# A nanobody against dynein light chain

Target, a eukaryotic dynein light chain: MADKSELNINSNDKVVVKSVDMADEQQEVAIQLAQTSLAKFTTEKDVAANIKKEFDRKYLPNWHCIVGRSFGSYVTHETRQFIYFYVNDTAILLFKTS

Starting nanobody, numbered sequentially along the chain: EVQLVESGGGLVQPGGSLRLSCAASGGTSKTYIMGWFRQAPGKEREFVAAILMVLKVPAYADSVKGRFTISADNSKNTAYLQMNSLKPEDTAVYYCAKKALYAPADWGQGTLVTVSS

Computed backbone of the complex, before any changes:
Amino acid sequence: MADKSELNINSNDKVVVKSVDMADEQQEVAIQLAQTSLAKFTTEKDVAANIKKEFDRKYLPNWHCIVGRSFGSYVTHETRQFIYFYVNDTAILLFKTS
Amino acid sequence: EVQLVESGGGLVQPGGSLRLSCAASGGTSKTYIMGWFRQAPGKEREFVAAILMVLKVPAYADSVKGRFTISADNSKNTAYLQMNSLKPEDTAVYYCAKKALYAPADWGQGTLVTVSS
Repeated sequence: MADKSELNINSNDKVVVKSVDMADEQQEVAIQLAQTSLAKFTTEKDVAANIKKEFDRKYLPNWHCIVGRSFGSYVTHETRQFIYFYVNDTAILLFKTS
Repeated sequence: EVQLVESGGGLVQPGGSLRLSCAASGGTSKTYIMGWFRQAPGKEREFVAAILMVLKVPAYADSVKGRFTISADNSKNTAYLQMNSLKPEDTAVYYCAKKALYAPADWGQGTLVTVSS
């Protein structure tokens, strides 16, 4: 079983950005936060909660995050505040509303 | 080229404290993880703690939770590991590492921490 306490310093994760409207630096923060959250937490709910809370703290509310293996979505978001990406086979949707 | 400058190791009695630091220079990414691994003689290198620098989000190995605190000073590209309540089993060479998203990890030279009466 994988050790959930380790950060992915040696990670070979496959990262695929499917759809994005976000500055490059913020995209990198989102991706690395997702990688660390997936290593730290065992449920998709806790992963999503951690990502949303850290983005609210750094970039101000209101962020929303969905984490899962397969889901459809259709959302409205603030301009430049949206990313949808995979870390390996886990999908992460992260976006901001007013 | 990334360079990591480590400091803060030494000899300390059980129950004592040490603070390690690791200053990164070089590299182009503004988003990266810094952390420590440690290796005792005859053992495999093991994860200790890491921090996602921009967000200051930490993670810890179970063996050090509650005793060690990792922190970041982004103005100096430096991470700090405050090690409290040190035990003889914490004796190891501590290696700083830096990982940017799309680059291989960079490793420091290591600093010895000895916890002994």

All structures were modelled, and every statement about binding is a prediction drawn from those models rather than a measurement.

## The CDR3 loop

The first mutant, Lys99Ala, shortened a CDR3 side chain that lay against target Ile9. Predicted affinity was lower, so the starting nanobody remained the working design. Alanine still touched Ile9, but probably covered less of it than lysine's long aliphatic stem had.

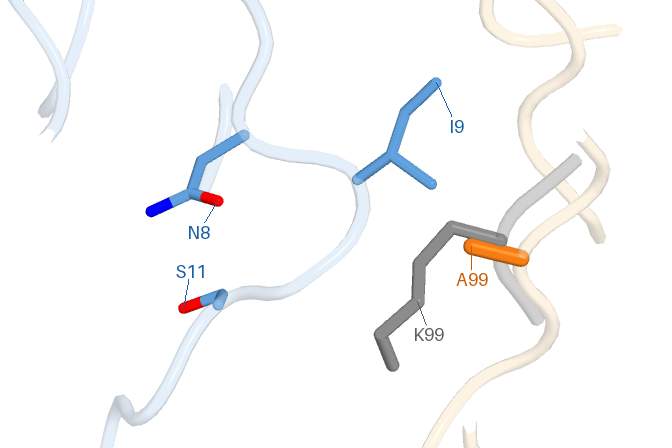
Lys99Ala beside target Asn8, Ile9 and Ser11, with the old side chain gray, the new one orange and target residues blue. The close-ups each come from a single predicted structure, whose polar contacts are dashed; only those that persist from model to model count as bonds in the text.

Ala105Pro altered a CDR3 residue that only grazed target Ile9 and Asn10. Predicted affinity was essentially unchanged, and the substitution was set aside. Proline made the same faint contacts, suggesting that this peripheral spot tolerated a stiffer backbone.

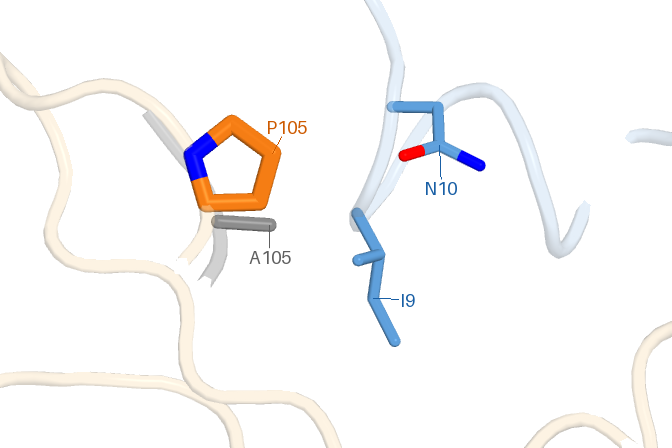
Ala105Pro near target Ile9 and Asn10.

## Across the three loops

Thr31Leu in CDR1 was paired with Val54Tyr in CDR2. The threonine had hydrogen-bonded to target Glu28, and both old residues had rested on target Val29. The pair lowered predicted affinity and was dropped. Leu31 kept the packing without the hydrogen bond, while Tyr54 also reached target Lys58. The binder's Lys30 gained a salt bridge to target Glu25, and its Leu52 traded target Leu33 for Thr36. The bulkier side chains may have disturbed the fit against the helix.

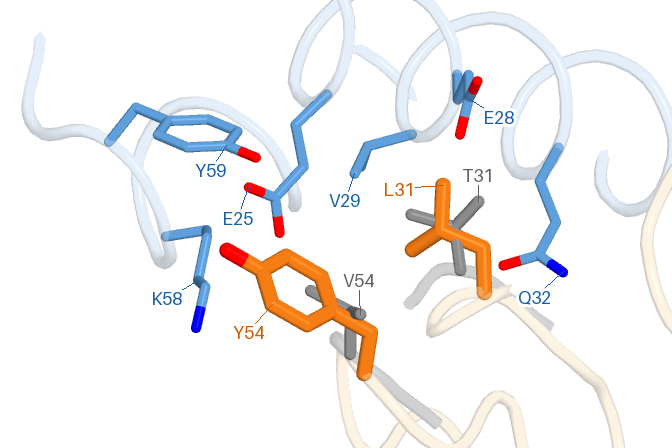
Thr31Leu and Val54Tyr with target Glu25, Glu28, Val29, Gln32, Lys58 and Tyr59.

The next mutant combined Tyr32Phe, Leu52Met and Leu55Ser. Tyr32 had made a backbone hydrogen bond to target Gln32, and Leu52 had packed against target Gln32 and Leu33. Leu55 had contacted target Val29, Leu33 and Lys58, with a backbone bond to Arg57. Predicted affinity was far lower, and no reliable complex emerged. Putting a small polar serine on a hydrophobic patch was a plausible cause, though the other substitutions could have contributed.

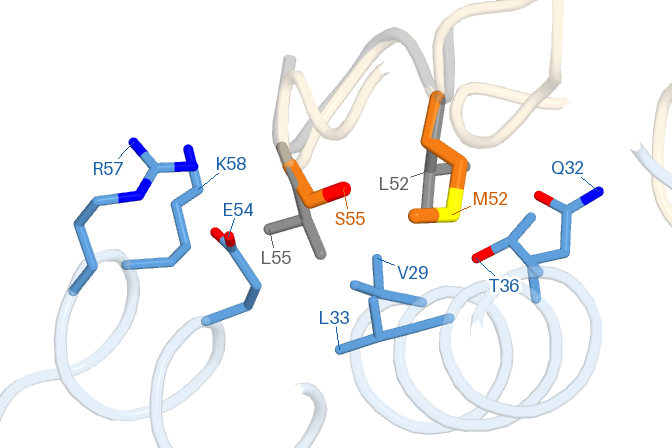
Leu55Ser and Leu52Met laid onto the working design's pose, near target Val29, Gln32, Leu33 and Lys58.

In CDR3, Ala100Gln lengthened a residue that brushed target Gln32. This made no real difference to predicted affinity and was not kept. The glutamine was just as loosely engaged, apparently finding no partner for its amide.

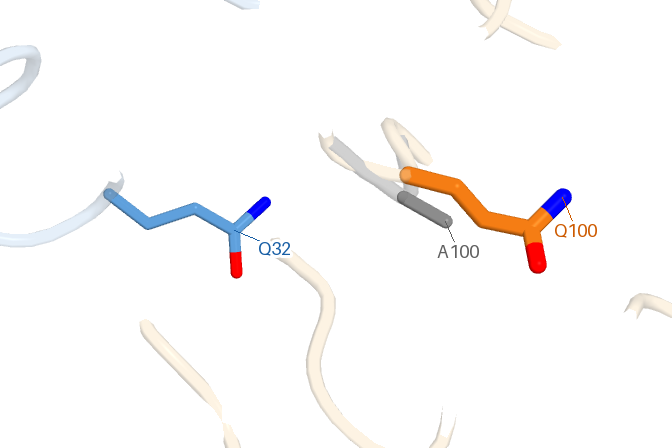
Ala100Gln next to target Gln32.

Leu55Ala and Val57Ile changed two CDR2 residues, the leucine lying over target Val29, Leu33 and Lys58 and the valine against target Glu54. The result was a much lower predicted affinity, leaving the working design as it was. The binder could not be placed with confidence. As with serine, shortening residue 55 probably uncovered the hydrophobic patch, although Val57Ile was never tested alone.

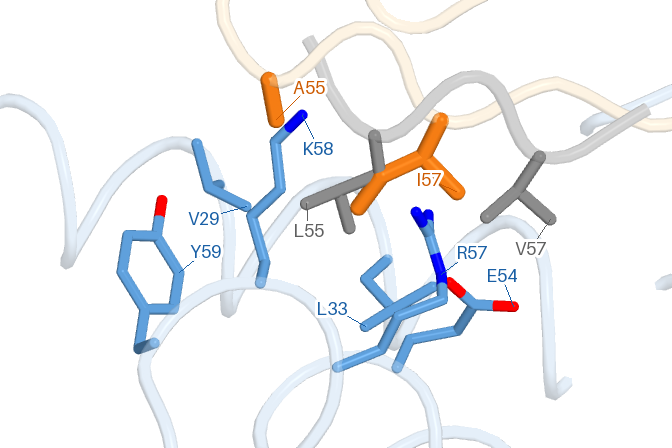
Leu55Ala and Val57Ile with target Val29, Leu33, Glu54, Arg57, Lys58 and Tyr59.

Thr31Val was then combined with Lys99Ala and Ala105Pro. Thr31 had bonded to target Glu28 and packed on Glu28 and Val29, while Lys99 and, faintly, Ala105 had touched target Ile9. Predicted affinity was higher, and this mutant became the working design. Val31 preserved the packing without the hydrogen bond. Ala99 stayed on Ile9 and gained a backbone bond to target Gln32, which the binder's Ile33 now also contacted; Pro105 remained peripheral. Valine, a nonpolar near-match for threonine's shape, may have suited Val29. Since the other two substitutions had not helped singly, the gain probably came from Val31 or from the combination.

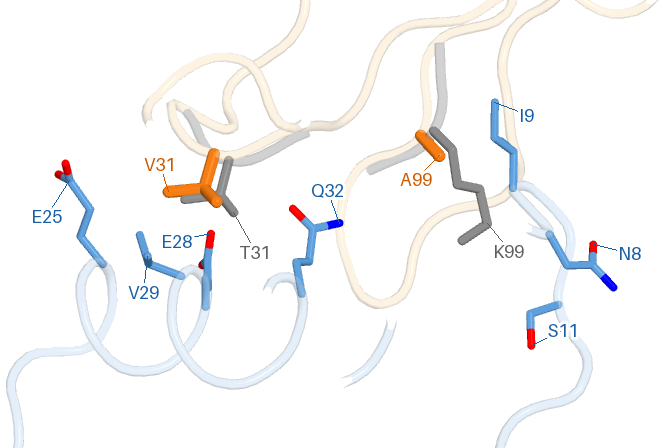
Thr31Val and Lys99Ala among target Ile9, Glu28, Val29, Gln32 and their neighbours.

Tyr32Ala, Leu52Val and Tyr102Thr shrank one side chain in each loop. In the working design, Leu52 sat on target Gln32 and Leu33, Tyr32 skimmed target Gln32, and Tyr102 lightly touched target Val15 and Ile31. This mutant had far lower predicted affinity and was discarded. Its pose was uncertain; removing so much bulk may have cost both packing and loop support.

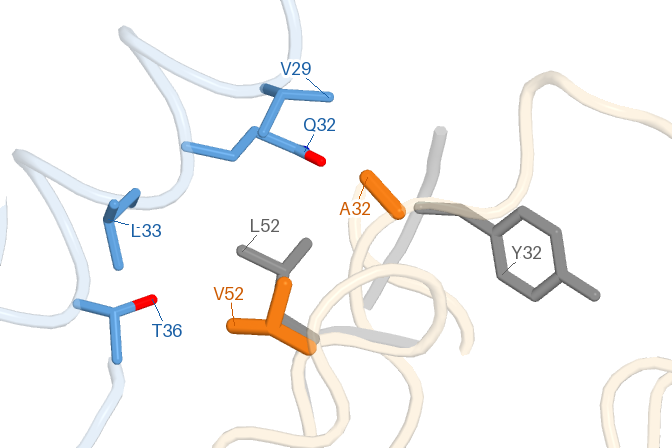
Leu52Val and Tyr32Ala laid onto the working design's pose, by target Val29, Gln32, Leu33 and Thr36.

## Position 99 and its companions

Val54Ile and Ala99Ile enlarged two nonpolar residues. Val54 had been only marginally in touch with target Val29 and Lys58, whereas Ala99 had met target Ile9 and bonded through its backbone to target Gln32. With higher predicted affinity, the pair was carried forward.

The pose shifted. Ile54 packed against Lys58, and the binder's Val57 reached target Leu33. Ile99 kept the backbone bond but no longer packed on Ile9. The binder's Lys30, Phe47 and Ala97 lost contacts with target Glu25, Glu6 and Ile9, respectively. Closer CDR2 packing may have outweighed those losses, but neither substitution was isolated.

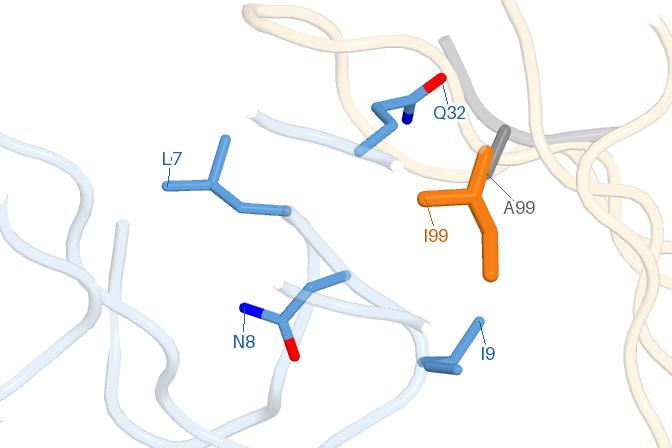
Ala99Ile with target Leu7, Asn8, Ile9 and Gln32.

Pro58Leu came with Ile99Arg. The proline had sat at the fringe of target Thr36 and Lys40, and Ile99 had supplied its backbone bond to target Gln32. Predicted affinity held about level, so neither was adopted. Leu58 stayed marginal, while Arg99 packed on target Ile9 and hydrogen-bonded to target Gln35. The binder's backbone bonds to Gln32 moved from residues 32 and 99 to Val31. These gains and losses seemed to cancel.

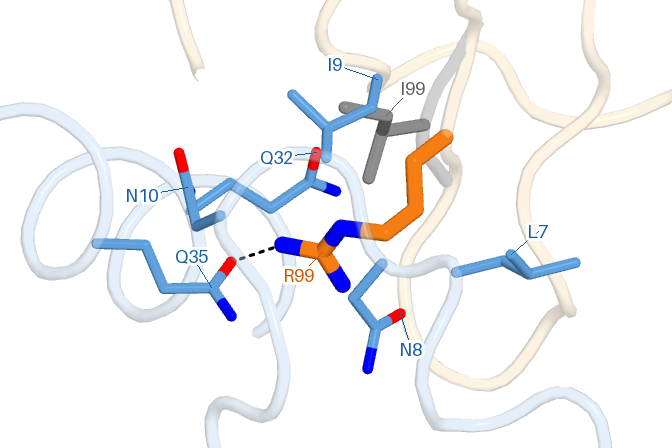
Ile99Arg near target Leu7, Asn8, Ile9, Asn10, Gln32 and Gln35.

Three CDR3 substitutions followed: Ile99Asp, Ala103Lys and Pro105Ala. Of the old residues, only Ile99 had a steady target contact, its backbone bond to Gln32. Predicted affinity fell to a much lower level, and the mutant was abandoned without a dependable pose. Aspartate was the likeliest cause, since a short, charged side chain is costly to bury beside a nonpolar residue like target Ile9.

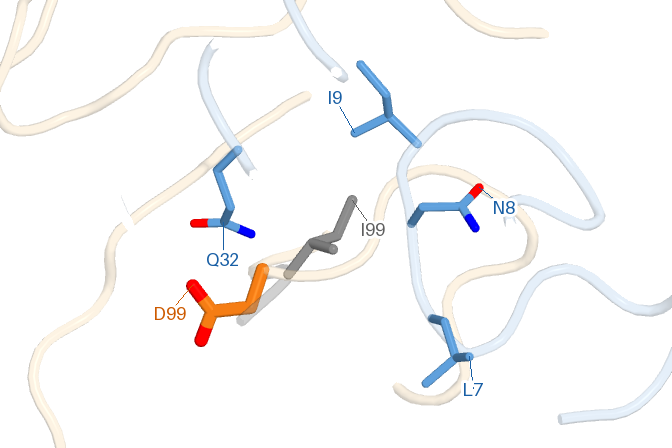
Ile99Asp laid onto the working design's pose, with target Leu7, Asn8, Ile9 and Gln32.

Ile99Lys and Ala103Lys placed lysines at the residue bonded to target Gln32 and at one with no stable target contact. Predicted affinity was about the same, and the working design stood. In a shifted pose, Lys99 packed on target Ile9 without the backbone bond, and Lys103 remained unengaged. The binder's Leu101 gained target Gln32, and its Pro105 picked up Ile9 as its Ile33 let go. Like arginine, lysine could presumably offer a nonpolar stem while keeping its charge exposed.

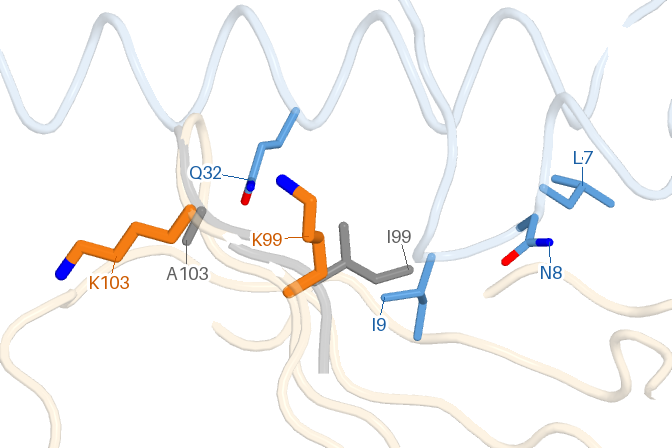
Ile99Lys and Ala103Lys, shown with target Leu7, Asn8, Ile9 and Gln32.

Another mutant joined Ile99Asp to Ala100Val, replacing the isoleucine bonded to target Gln32 and an alanine in glancing contact with target Leu7 and Gln32. Far lower predicted affinity ruled it out. No trustworthy binding mode was found. Aspartate at 99 had now appeared in two steep declines with different partners, which strengthened the case against it without isolating it.

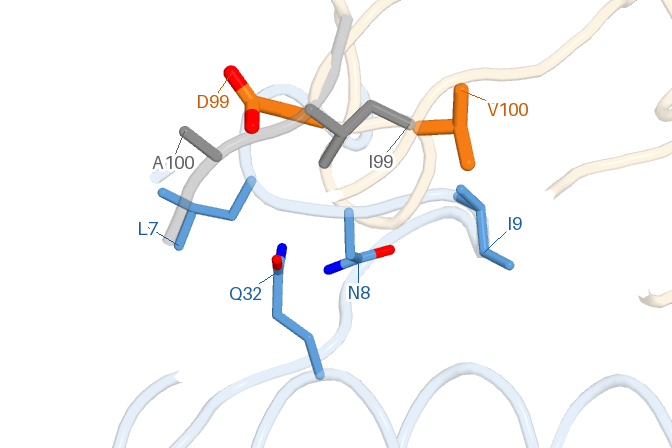
Ile99Asp and Ala100Val laid onto the working design's pose, beside target Leu7, Asn8, Ile9 and Gln32.

## CDR1 and CDR2

Pro58Ala removed the CDR2 ring that lightly touched target Thr36 and Lys40. Predicted affinity came out higher, and the substitution entered the working design. Ala58 only grazed Lys40, and the binder's Ile33 lost its contact with target Ile9, so the contacts did not explain the gain. A freer backbone may have let the loop settle better.

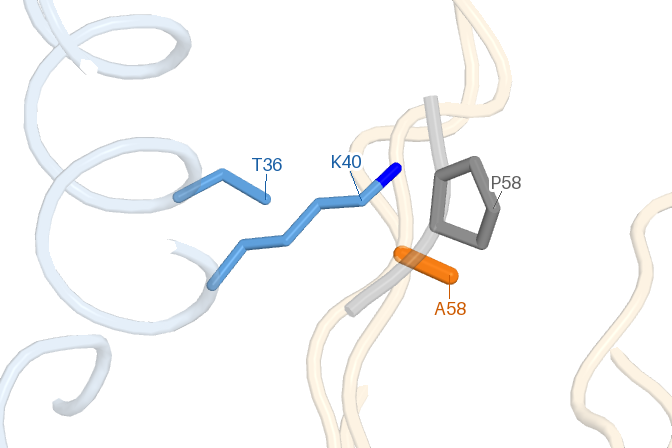
Pro58Ala near target Thr36 and Lys40.

Tyr32Leu replaced the CDR1 aromatic residue whose backbone bonded to target Gln32. This alone made predicted affinity far lower, and tyrosine was retained. The models gave no convincing complex. Leucine has the same backbone groups, so the tyrosine side chain probably helped position the loop. The earlier phenylalanine and alanine mutants were consistent with this, though both carried other substitutions.

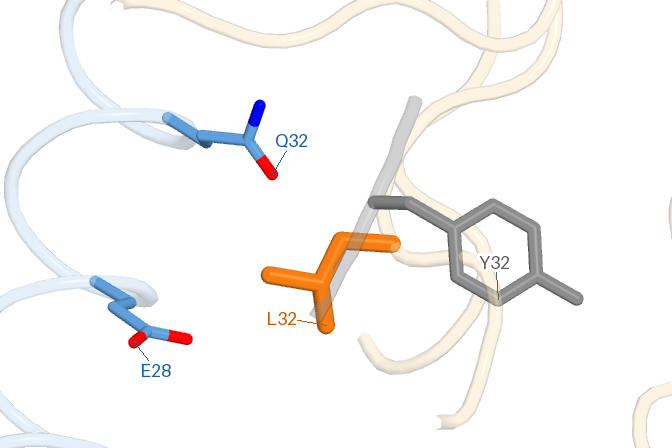
Tyr32Leu laid onto the working design's pose, with target Glu28 and Gln32.

Leu55His put a polar ring where leucine had nestled against target Val29, Leu33 and Lys58. Predicted affinity was much lower, and leucine stayed. Again the pose could not be established. Together with the serine and alanine mutants, this single substitution suggested that the patch needed a side chain both sizeable and hydrophobic.

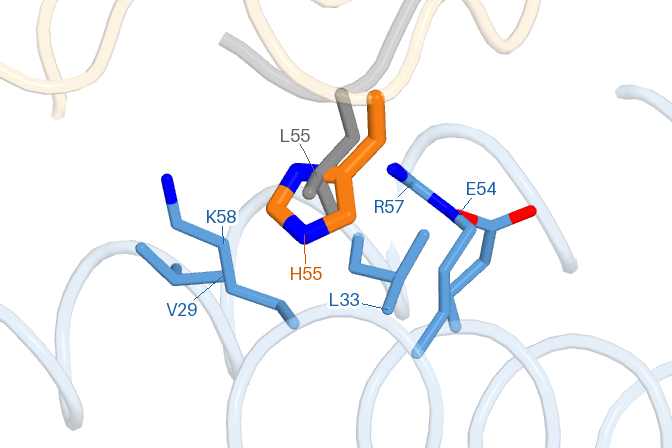
Leu55His laid onto the working design's pose, among target Val29, Leu33, Glu54, Arg57 and Lys58.

## What the target wants

The best design carried Thr31Val, Val54Ile, Pro58Ala, Lys99Ile and Ala105Pro. Its interface was modelled with confidence, and its predicted affinity was far higher than that of the starting nanobody.

Final sequence: EVQLVESGGGLVQPGGSLRLSCAASGGTSKVYIMGWFRQAPGKEREFVAAILMILKVAAYADSVKGRFTISADNSKNTAYLQMNSLKPEDTAVYYCAKIALYAPPDWGQGTLVTVSS

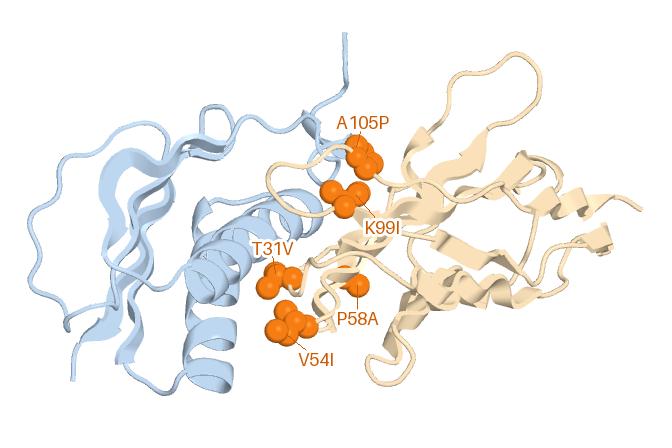
The final complex, with the target pale blue, the binder pale orange and side chains that differ from the start as orange spheres.

The predictions favored aliphatic side chains against the target's helices. In CDR2, Leu52, Ile54, Leu55 and Val57 together covered target Val29, Leu33 and the stems of Gln32, Glu54 and Lys58, with the clearest evidence for leucine at 55. The binder's Val31 and Leu101 flanked target Glu28, also reaching Val29 and Ile31, respectively. Target Gln32 was the polar anchor, bonding to the backbones of the binder's Tyr32 and Ile99.

The models also favored keeping tyrosine at binder position 32 and alanine over proline at 58. Position 99 accommodated isoleucine, lysine or arginine, depending on the surrounding sequence. The choices they argued against were small or polar residues at 55, leucine at 32 and, probably, aspartate at 99.